The starting design is a 125-residue nanobody (VHH) against a phage envelope protein from Legionellaceae, whose sequence here may cover only one domain.

Target sequence: MNSKIIHECTIGALEGRVSFPETVKKLIDINIERYHADLVRLEKVFYANNGETYIERLSFADCPCLTEQFDAETINAAIRSIQHNEIDYPEFLRRIIAGGCASYVVWIDGQFASYFGRKGECHIEKFPSQK

Starting design: EVQLVESGGGLVQPGGSLRLSCAASGVTYRIVTAGWFRQAPGKGREFVATHSDFDDDDRTNYADSVKGRFTISRDNAGNSVYLQMNSLRAEDTAVYYCLFKTQDDDNWLDSEKYWGQGTQVTVSS

The two are predicted to dock like this:
Amino acid sequence: MNSKIIHECTIGALEGRVSFPETVKKLIDINIERYHADLVRLEKVFYANNGETYIERLSFADCPCLTEQFDAETINAAIRSIQHNEIDYPEFLRRIIAGGCASYVVWIDGQFASYFGRKGECHIEKFPSQK
Amino acid sequence: EVQLVESGGGLVQPGGSLRLSCAASGVTYRIVTAGWFRQAPGKGREFVATHSDFDDDDRTNYADSVKGRFTISRDNAGNSVYLQMNSLRAEDTAVYYCLFKTQDDDNWLDSEKYWGQGTQVTVSS
Repeated sequence: MNSKIIHECTIGALEGRVSFPETVKKLIDINIERYHADLVRLEKVFYANNGETYIERLSFADCPCLTEQFDAETINAAIRSIQHNEIDYPEFLRRIIAGGCASYVVWIDGQFASYFGRKGECHIEKFPSQK
Repeated sequence: EVQLVESGGGLVQPGGSLRLSCAASGVTYRIVTAGWFRQAPGKGREFVATHSDFDDDDRTNYADSVKGRFTISRDNAGNSVYLQMNSLRAEDTAVYYCLFKTQDDDNWLDSEKYWGQGTQVTVSS
């Protein structure tokens, strides 16, 4: 397992150098099946298909308080904004936390992401369609 | 090999105008996002404007600080993006970078970001 690539993807995303497609492509190449972001602990845990795990911290300024209400429209709008390069990854995180997102999972093998609220609310975001 | 060439920067008085240009060559996939970012000394790179046609969702957006003063446009034939900057202020002084993001229509994982080398804009009375 090449934790250097995982670290480069995490830091590159936080600094605006690495896109989500680039991240997913690199993680596929090193056999990562999924990763979990805990937005209370501010960390990501990556899971390889062989059971190995790796932890990366999320460090960014002005993390808002997690709200009790889960606002799927706010989360969807943040996803659209980062896809259009209108916001960076730290701002995306701030917006979904303010929208009540306590955690999310990127299911690389499943080809979707799940965003979770504090009471088990869930917003599903499928990966972009291929033509 | 992909190359980005920025131009149009310079020294201008407050209230003046400049037009920035950025041209891409060697691009294999479609440019889905073209935009401008800026960086003042000692600060992080800041969003200015984008035009993005991602997943059949076409939109243009501006930073609040430049709305009404700056206009982004594209020349699809030439793989170029422009930033018309009017009513310039001292706080607009920065190095301006163009951004192109490409994407393969057949495989969303084939996406690349390209940054220009930067062009200096200085607004000084």

Residues are numbered sequentially along each chain, not by an antibody scheme. All structures and binding outcomes described here are computer predictions, not measurements.

The nanobody sits across two patches. One is a helix end and the following loop, the target's Q83 to E86. There the binder's S52 and D57 hydrogen-bond to H84, T33 and K101 lie against N85, and F47, R59 and N61 surround E86. The other is the target helix that includes F20 to K25, which meets CDR3. The binder's W108 nestles between that helix and the target's C-terminal stretch, while its D110 forms a salt bridge with K25. Each round modifies the incumbent, the best design so far, and is compared with it.

## Round 1: Q103Y

The binder's Q103, in CDR3, has no consistent contact with the target. The predicted verdict on Q103Y is reduced binding.

The tyrosine only grazes the target's P128 and S129. Elsewhere, the binder's D55 gains a hydrogen bond to the S129 backbone and its L109 reaches P21, while its K101 loses a hydrogen bond to the Q83 backbone. The ring may disturb the loop without finding a useful surface of its own. The starting design remains the incumbent.

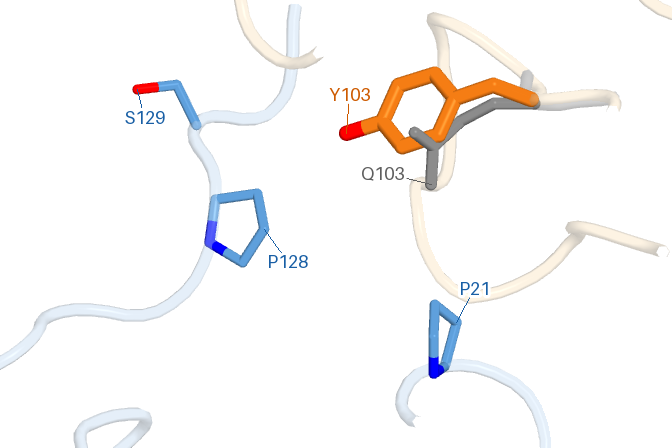
Q103Y is shown near the target's P21, P128 and S129, with the old side chain in gray, the new one in orange and target residues in blue. These views use one predicted model apiece and draw its polar contacts as dashes; a bond that most other predictions lack is treated as absent in the text.

## Round 2: T33S/E112K

The binder's T33, in CDR1, rests against the target's N85 and hydrogen-bonds to it. Its E112, in CDR3, lies close to the target's E22, another negative charge. In the modelled complex, T33S/E112K is an affinity-enhancing change.

S33 stays against N85 without the hydrogen bond, K112 lies against E22, and the binder's T50 gains contact with E86. Lysine plausibly relieves the repulsion with E22, although no salt bridge appears, and serine may fit more easily beside N85. This round cannot divide the credit between them. Both substitutions are carried forward in the new incumbent.

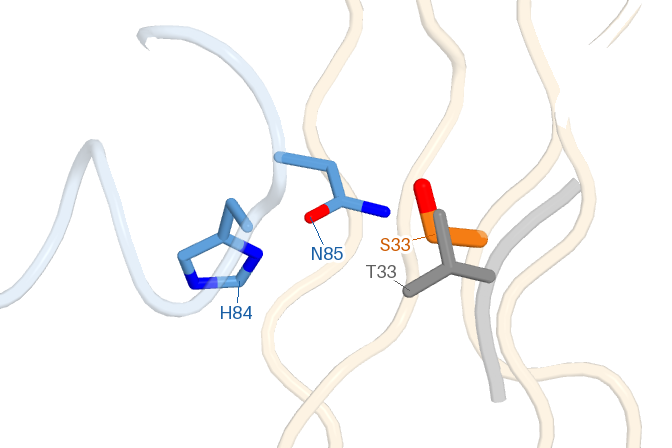
T33S is shown with the target's H84 and N85.

## Round 3: S33H

The binder's S33 sits against the target's N85. S33H is predicted to make binding much weaker.

The variant has no reliable pose, so its contacts cannot be read. A likely explanation is that an imidazole ring is too large for a space that serine already spans. S33 stays.

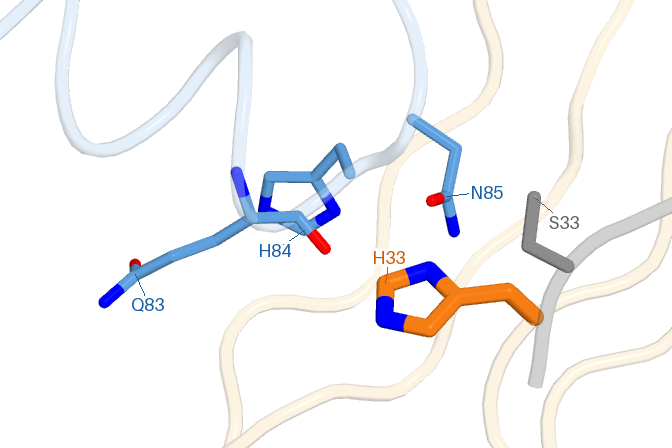
S33H is shown with the target's Q83, H84 and N85.

## Round 4: K113N

In the incumbent, the binder's K113 in CDR3 leans on the target's S19. With K113N, the binder is expected to bind the target about as well as before.

The asparagine hydrogen-bonds to the target's N85, and the binder's S33 trades its packing on N85 for a hydrogen bond to the H84 backbone. These gains and losses may cancel, and the positive charge at 113 appears dispensable. The incumbent is unchanged.

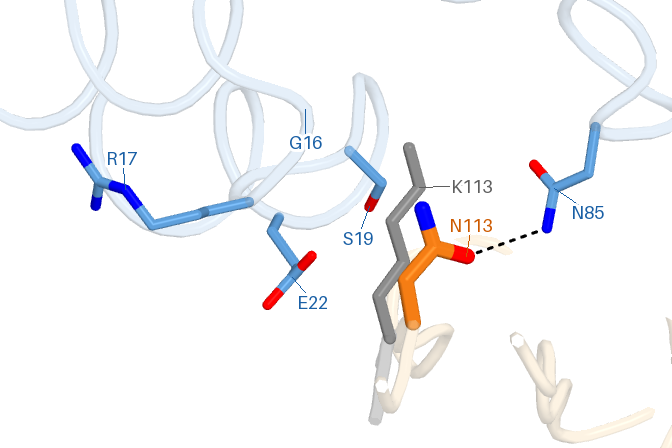
K113N is shown with the target's G16, R17, S19, E22 and N85.

## Round 5: D57E

The binder's D57, in CDR2, lies against the target's H84. The D57E variant's predicted grip is essentially no tighter or looser than before.

Glutamate keeps the charge and the contact, and adds a hydrogen bond to H84. Such a bond may be worth little if water competes for it or the longer side chain must give up flexibility. D57 is retained.

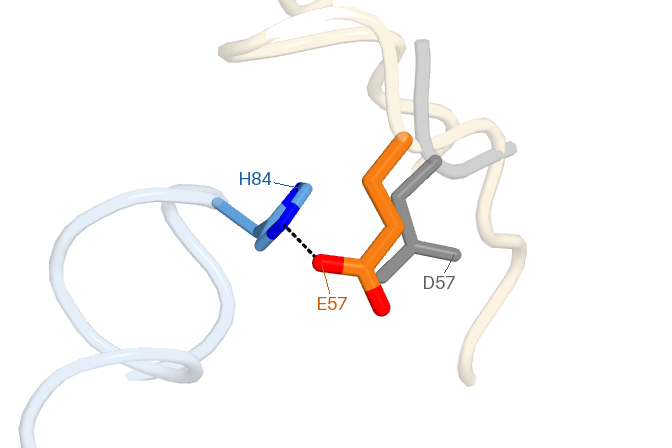
D57E is shown with the target's H84.

## Round 6: S52T

The binder's S52, also in CDR2, touches the target's H84 and hydrogen-bonds to it. If S52T is introduced, the forecast for binding is impairment.

Threonine still touches H84, but its hydrogen bond goes to the backbone, and the binder's S33 loses its packing against N85. The extra methyl group probably crowds this junction and shifts the hydroxyl. S52 stays.

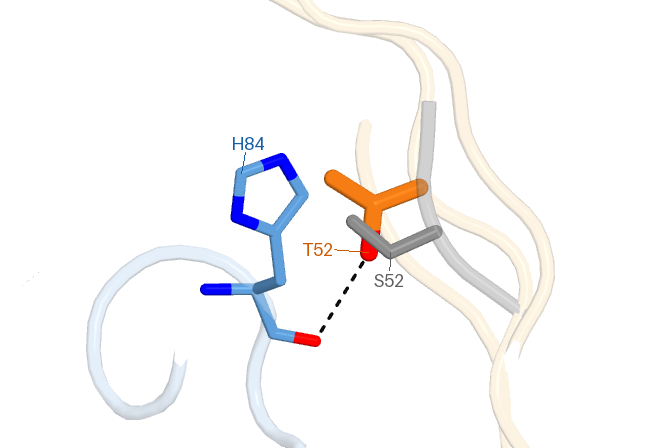
S52T is shown with the target's H84.

## Round 7: R59D/L109G

The binder's R59, in CDR2, lies along the target's H84 and forms a salt bridge with E86. Its L109, in CDR3, covers the target's V24 and K25. The computed verdict on R59D/L109G is greatly reduced binding.

No dependable placement emerges. Aspartate would turn the attraction to E86 into repulsion, while glycine would remove a hydrophobic contact and loosen the loop beside the binder's W108. Either could account for the loss, and neither is tested alone. Both are discarded.

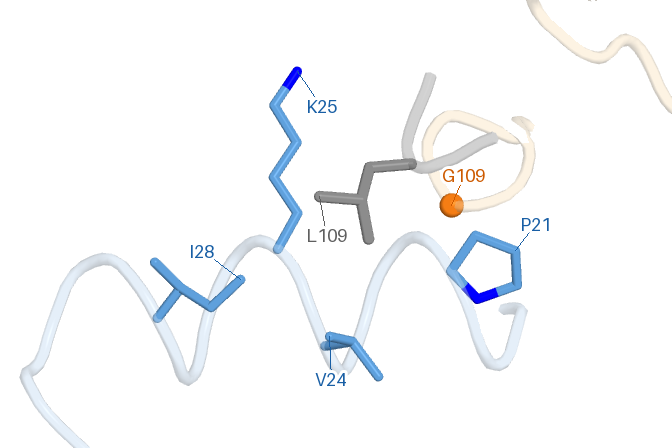
L109G is shown near the target's P21, V24, K25 and I28, with the variant laid onto the earlier design's pose.

## Round 8: F54I/K113T

The binder's F54, in CDR2, contacts the target's Q83 and H84, and its K113 rests on S19. For the modelled complex, F54I/K113T is a roughly affinity-neutral change.

Isoleucine keeps only the H84 contact, and threonine just brushes the target's S19 and E22. The binder's T50 moves from E86 to N85, and its S33 stops packing on N85. Both positions seem tolerant, though opposing effects could be hidden within the pair. The incumbent stands.

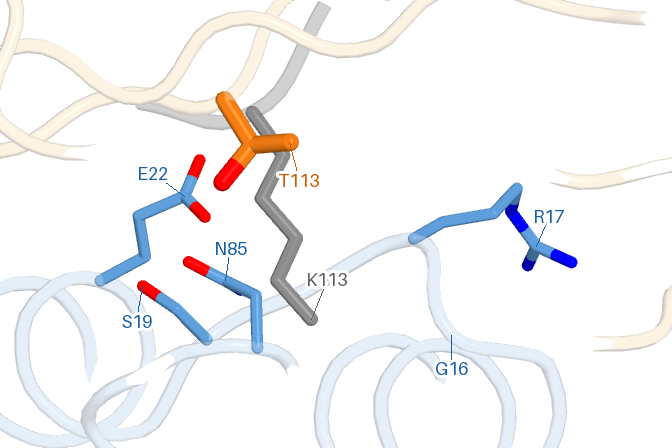
K113T is shown with the target's G16, R17, S19, E22 and N85.

## Round 9: T50K/D106Q

The binder's T50, in CDR2, sits against the target's E86, while its D106, in CDR3, only skims Q130 and K131. T50K/D106Q makes predicted binding far weaker.

The complex cannot be modelled with confidence. Lysine would complement the charge of E86, but the binder's F47, R59 and N61 already surround that residue, so there may be no room. Losing the aspartate near the target's K131 could also matter, and the cause remains unresolved. Neither substitution is kept.

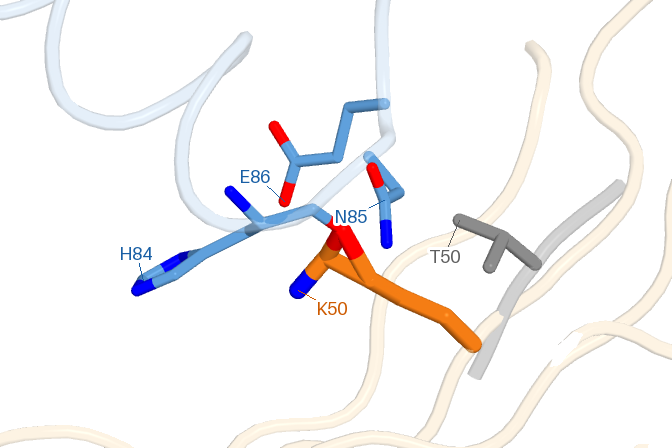
T50K is shown with the target's H84, N85 and E86.

## Round 10: S33T

This substitution returns the binder's S33, which rests on the target's N85, to the starting threonine while keeping K112. With S33T, the binder is predicted to bind the target less avidly.

T33 recovers its hydrogen bond to N85, and the binder's K101 forms one too. However, the binder's T50 loses contact with E86 and its L109 with K25. This isolates position 33: with K112 present, serine is favored over both threonine and histidine, probably because a small side chain lets the surrounding interface settle. S33 stays.

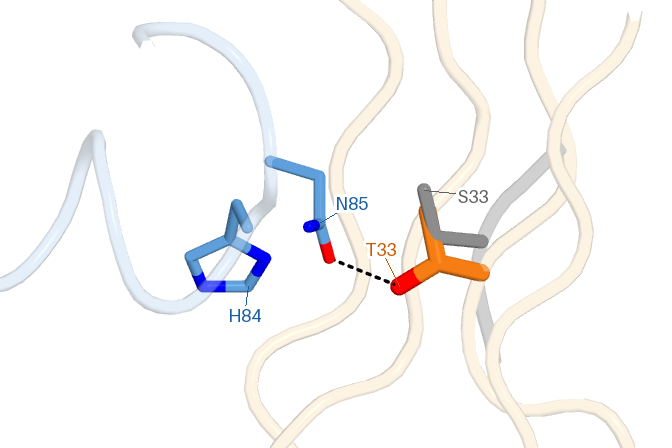
S33T is shown with the target's H84 and N85.

## Round 11: D57Q

The binder's D57 contacts the target's H84. The D57Q variant's computed grip is about the same as before.

Glutamine removes the charge and makes only glancing contact with H84. Since aspartate, glutamate and glutamine fare alike, neither the charge nor close contact seems to matter much here. D57 remains.

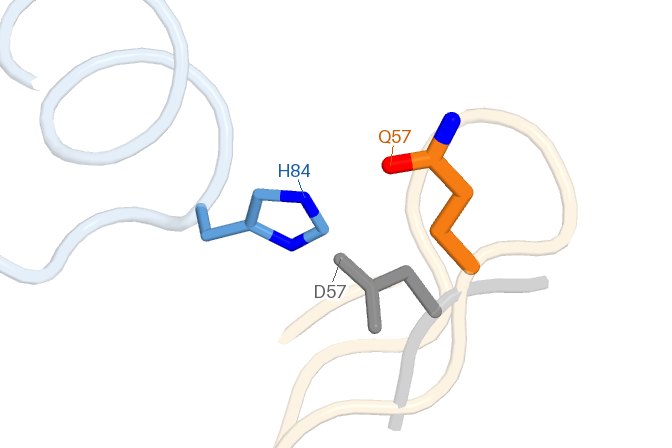
D57Q is shown with the target's H84.

## Round 12: N107S/K113R

In CDR3, the binder's N107 lightly touches the target's Q130, and its K113 lies on S19. If N107S/K113R is introduced, the expected result is impaired binding.

Serine keeps the faint Q130 contact, while arginine keeps S19 and adds a hydrogen bond to the target's N85. These contacts do not explain the loss. A change in loop shape beside the binder's W108 is possible, as is a cost from arginine's bulk. The pair is dropped.

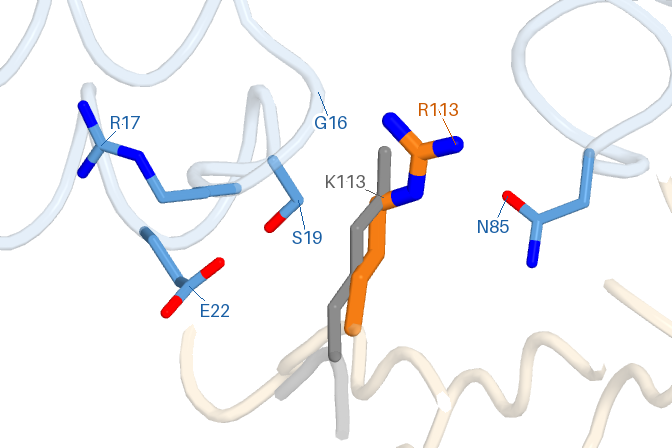
K113R is shown with the target's G16, R17, S19, E22 and N85.

## Round 13: K101V

The binder's K101, in CDR3, lies against the target's N85 and hydrogen-bonds to the backbone of Q83. The predicted verdict on K101V is improved binding.

Valine gives up that bond and hardly reaches N85. The binder's S33 also stops packing on N85, while its F54 gains contact with the target's P128. Lysine may have cost more to shield from water than its contacts repaid, or the compact, branched valine may support CDR3 better. K101V joins T33S/E112K in the new incumbent.

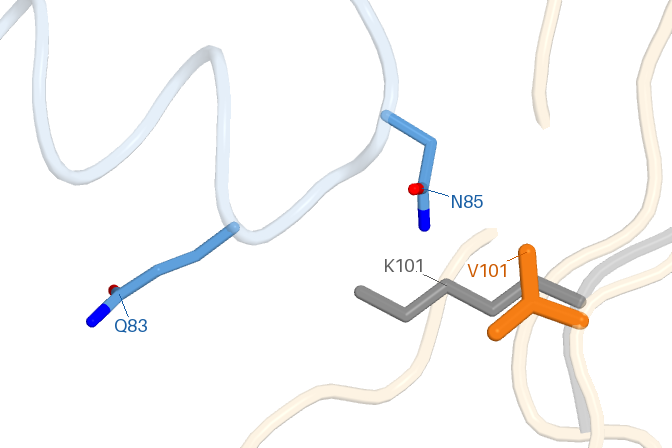
K101V is shown with the target's Q83 and N85.

## Round 14: Q103Y

In this incumbent, the binder's Q103 makes marginal contact with the target's P21. For the binder now carrying V101, Q103Y is predicted to be a strongly affinity-reducing change.

As in round 1, tyrosine only grazes the target's P128 and S129, which does not explain so large a loss. Its poor showing in both backgrounds suggests that the ring interferes with the shape of CDR3. Q103 stays.

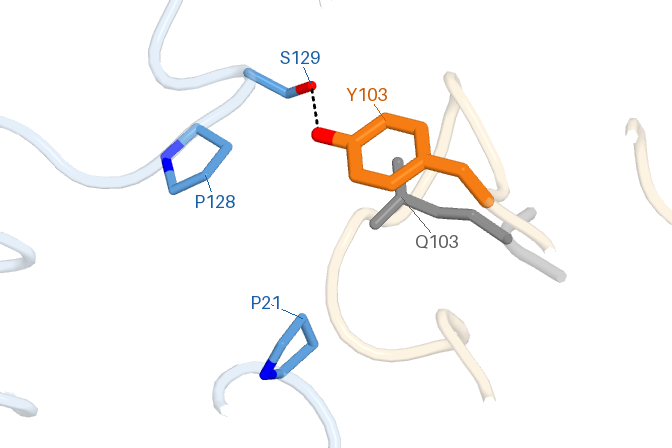
Q103Y is shown with the target's P21, P128 and S129.

## Round 15: S111G

The binder's S111, in CDR3, rests against the target's P21. S111G makes modelled binding weaker.

Glycine loses that contact and only brushes the target's S19 and E22, although the binder's S33 regains its packing against N85. Removing the side chain probably leaves P21 less well covered and the loop more flexible. S111 is retained.

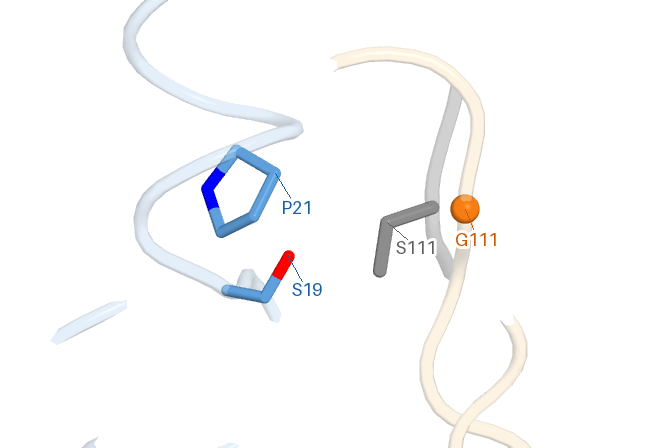
S111G is shown with the target's S19 and P21.

## The final design

The best design overall is the round 13 incumbent, T33S/K101V/E112K. It is predicted to bind far better than the starting design, and its interface is modelled with confidence.

Final design: EVQLVESGGGLVQPGGSLRLSCAASGVTYRIVSAGWFRQAPGKGREFVATHSDFDDDDRTNYADSVKGRFTISRDNAGNSVYLQMNSLRAEDTAVYYCLFVTQDDDNWLDSKKYWGQGTQVTVSS

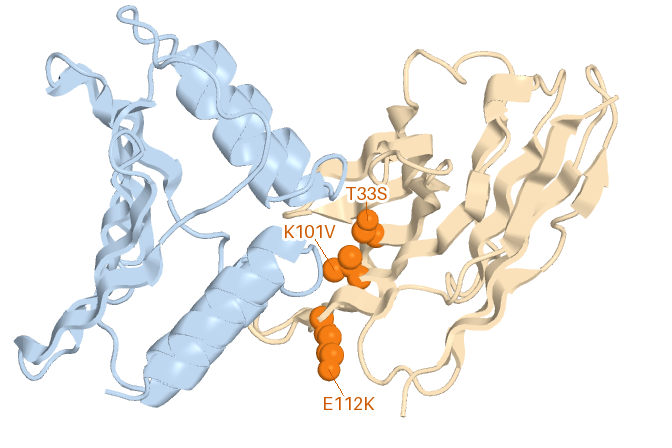
The whole final complex is shown with the target in pale blue, the binder in pale orange and the side chains that differ from the start as orange spheres.

## What this target wants

Around the target's H84 and N85, the predictions favor small polar side chains. Serine is preferred to threonine at the binder's positions 33 and 52, which in the final design hydrogen-bond to N85 and H84 respectively. At 101, valine is preferred to lysine despite making fewer contacts. The target's E86 is held by the binder's F47, T50, R59 and N61. Keeping the threonine and the arginine is prudent, although both are changed only in paired substitutions.

On the other patch, the models place the binder's W108 against the target's F20, P21, V24, F127, P128 and Q130, with L109 on V24 and K25 and D110 paired with K25. W108 and D110 are never varied, so their importance is inferred from structure alone. The predictions favor serine over glycine at 111, against the target's P21. Lysine at 112 suits the target's acidic E22, though its contribution is not isolated.

Position 57 accepts aspartate, glutamate or glutamine, and 113 accepts asparagine, with no predicted gain. The predictions argue against extra bulk at 33 or 52, tyrosine at 103, and the pairs R59D/L109G, T50K/D106Q and N107S/K113R. They also caution against choosing a substitution for an extra hydrogen bond alone, since room to fit appears to matter more on this surface.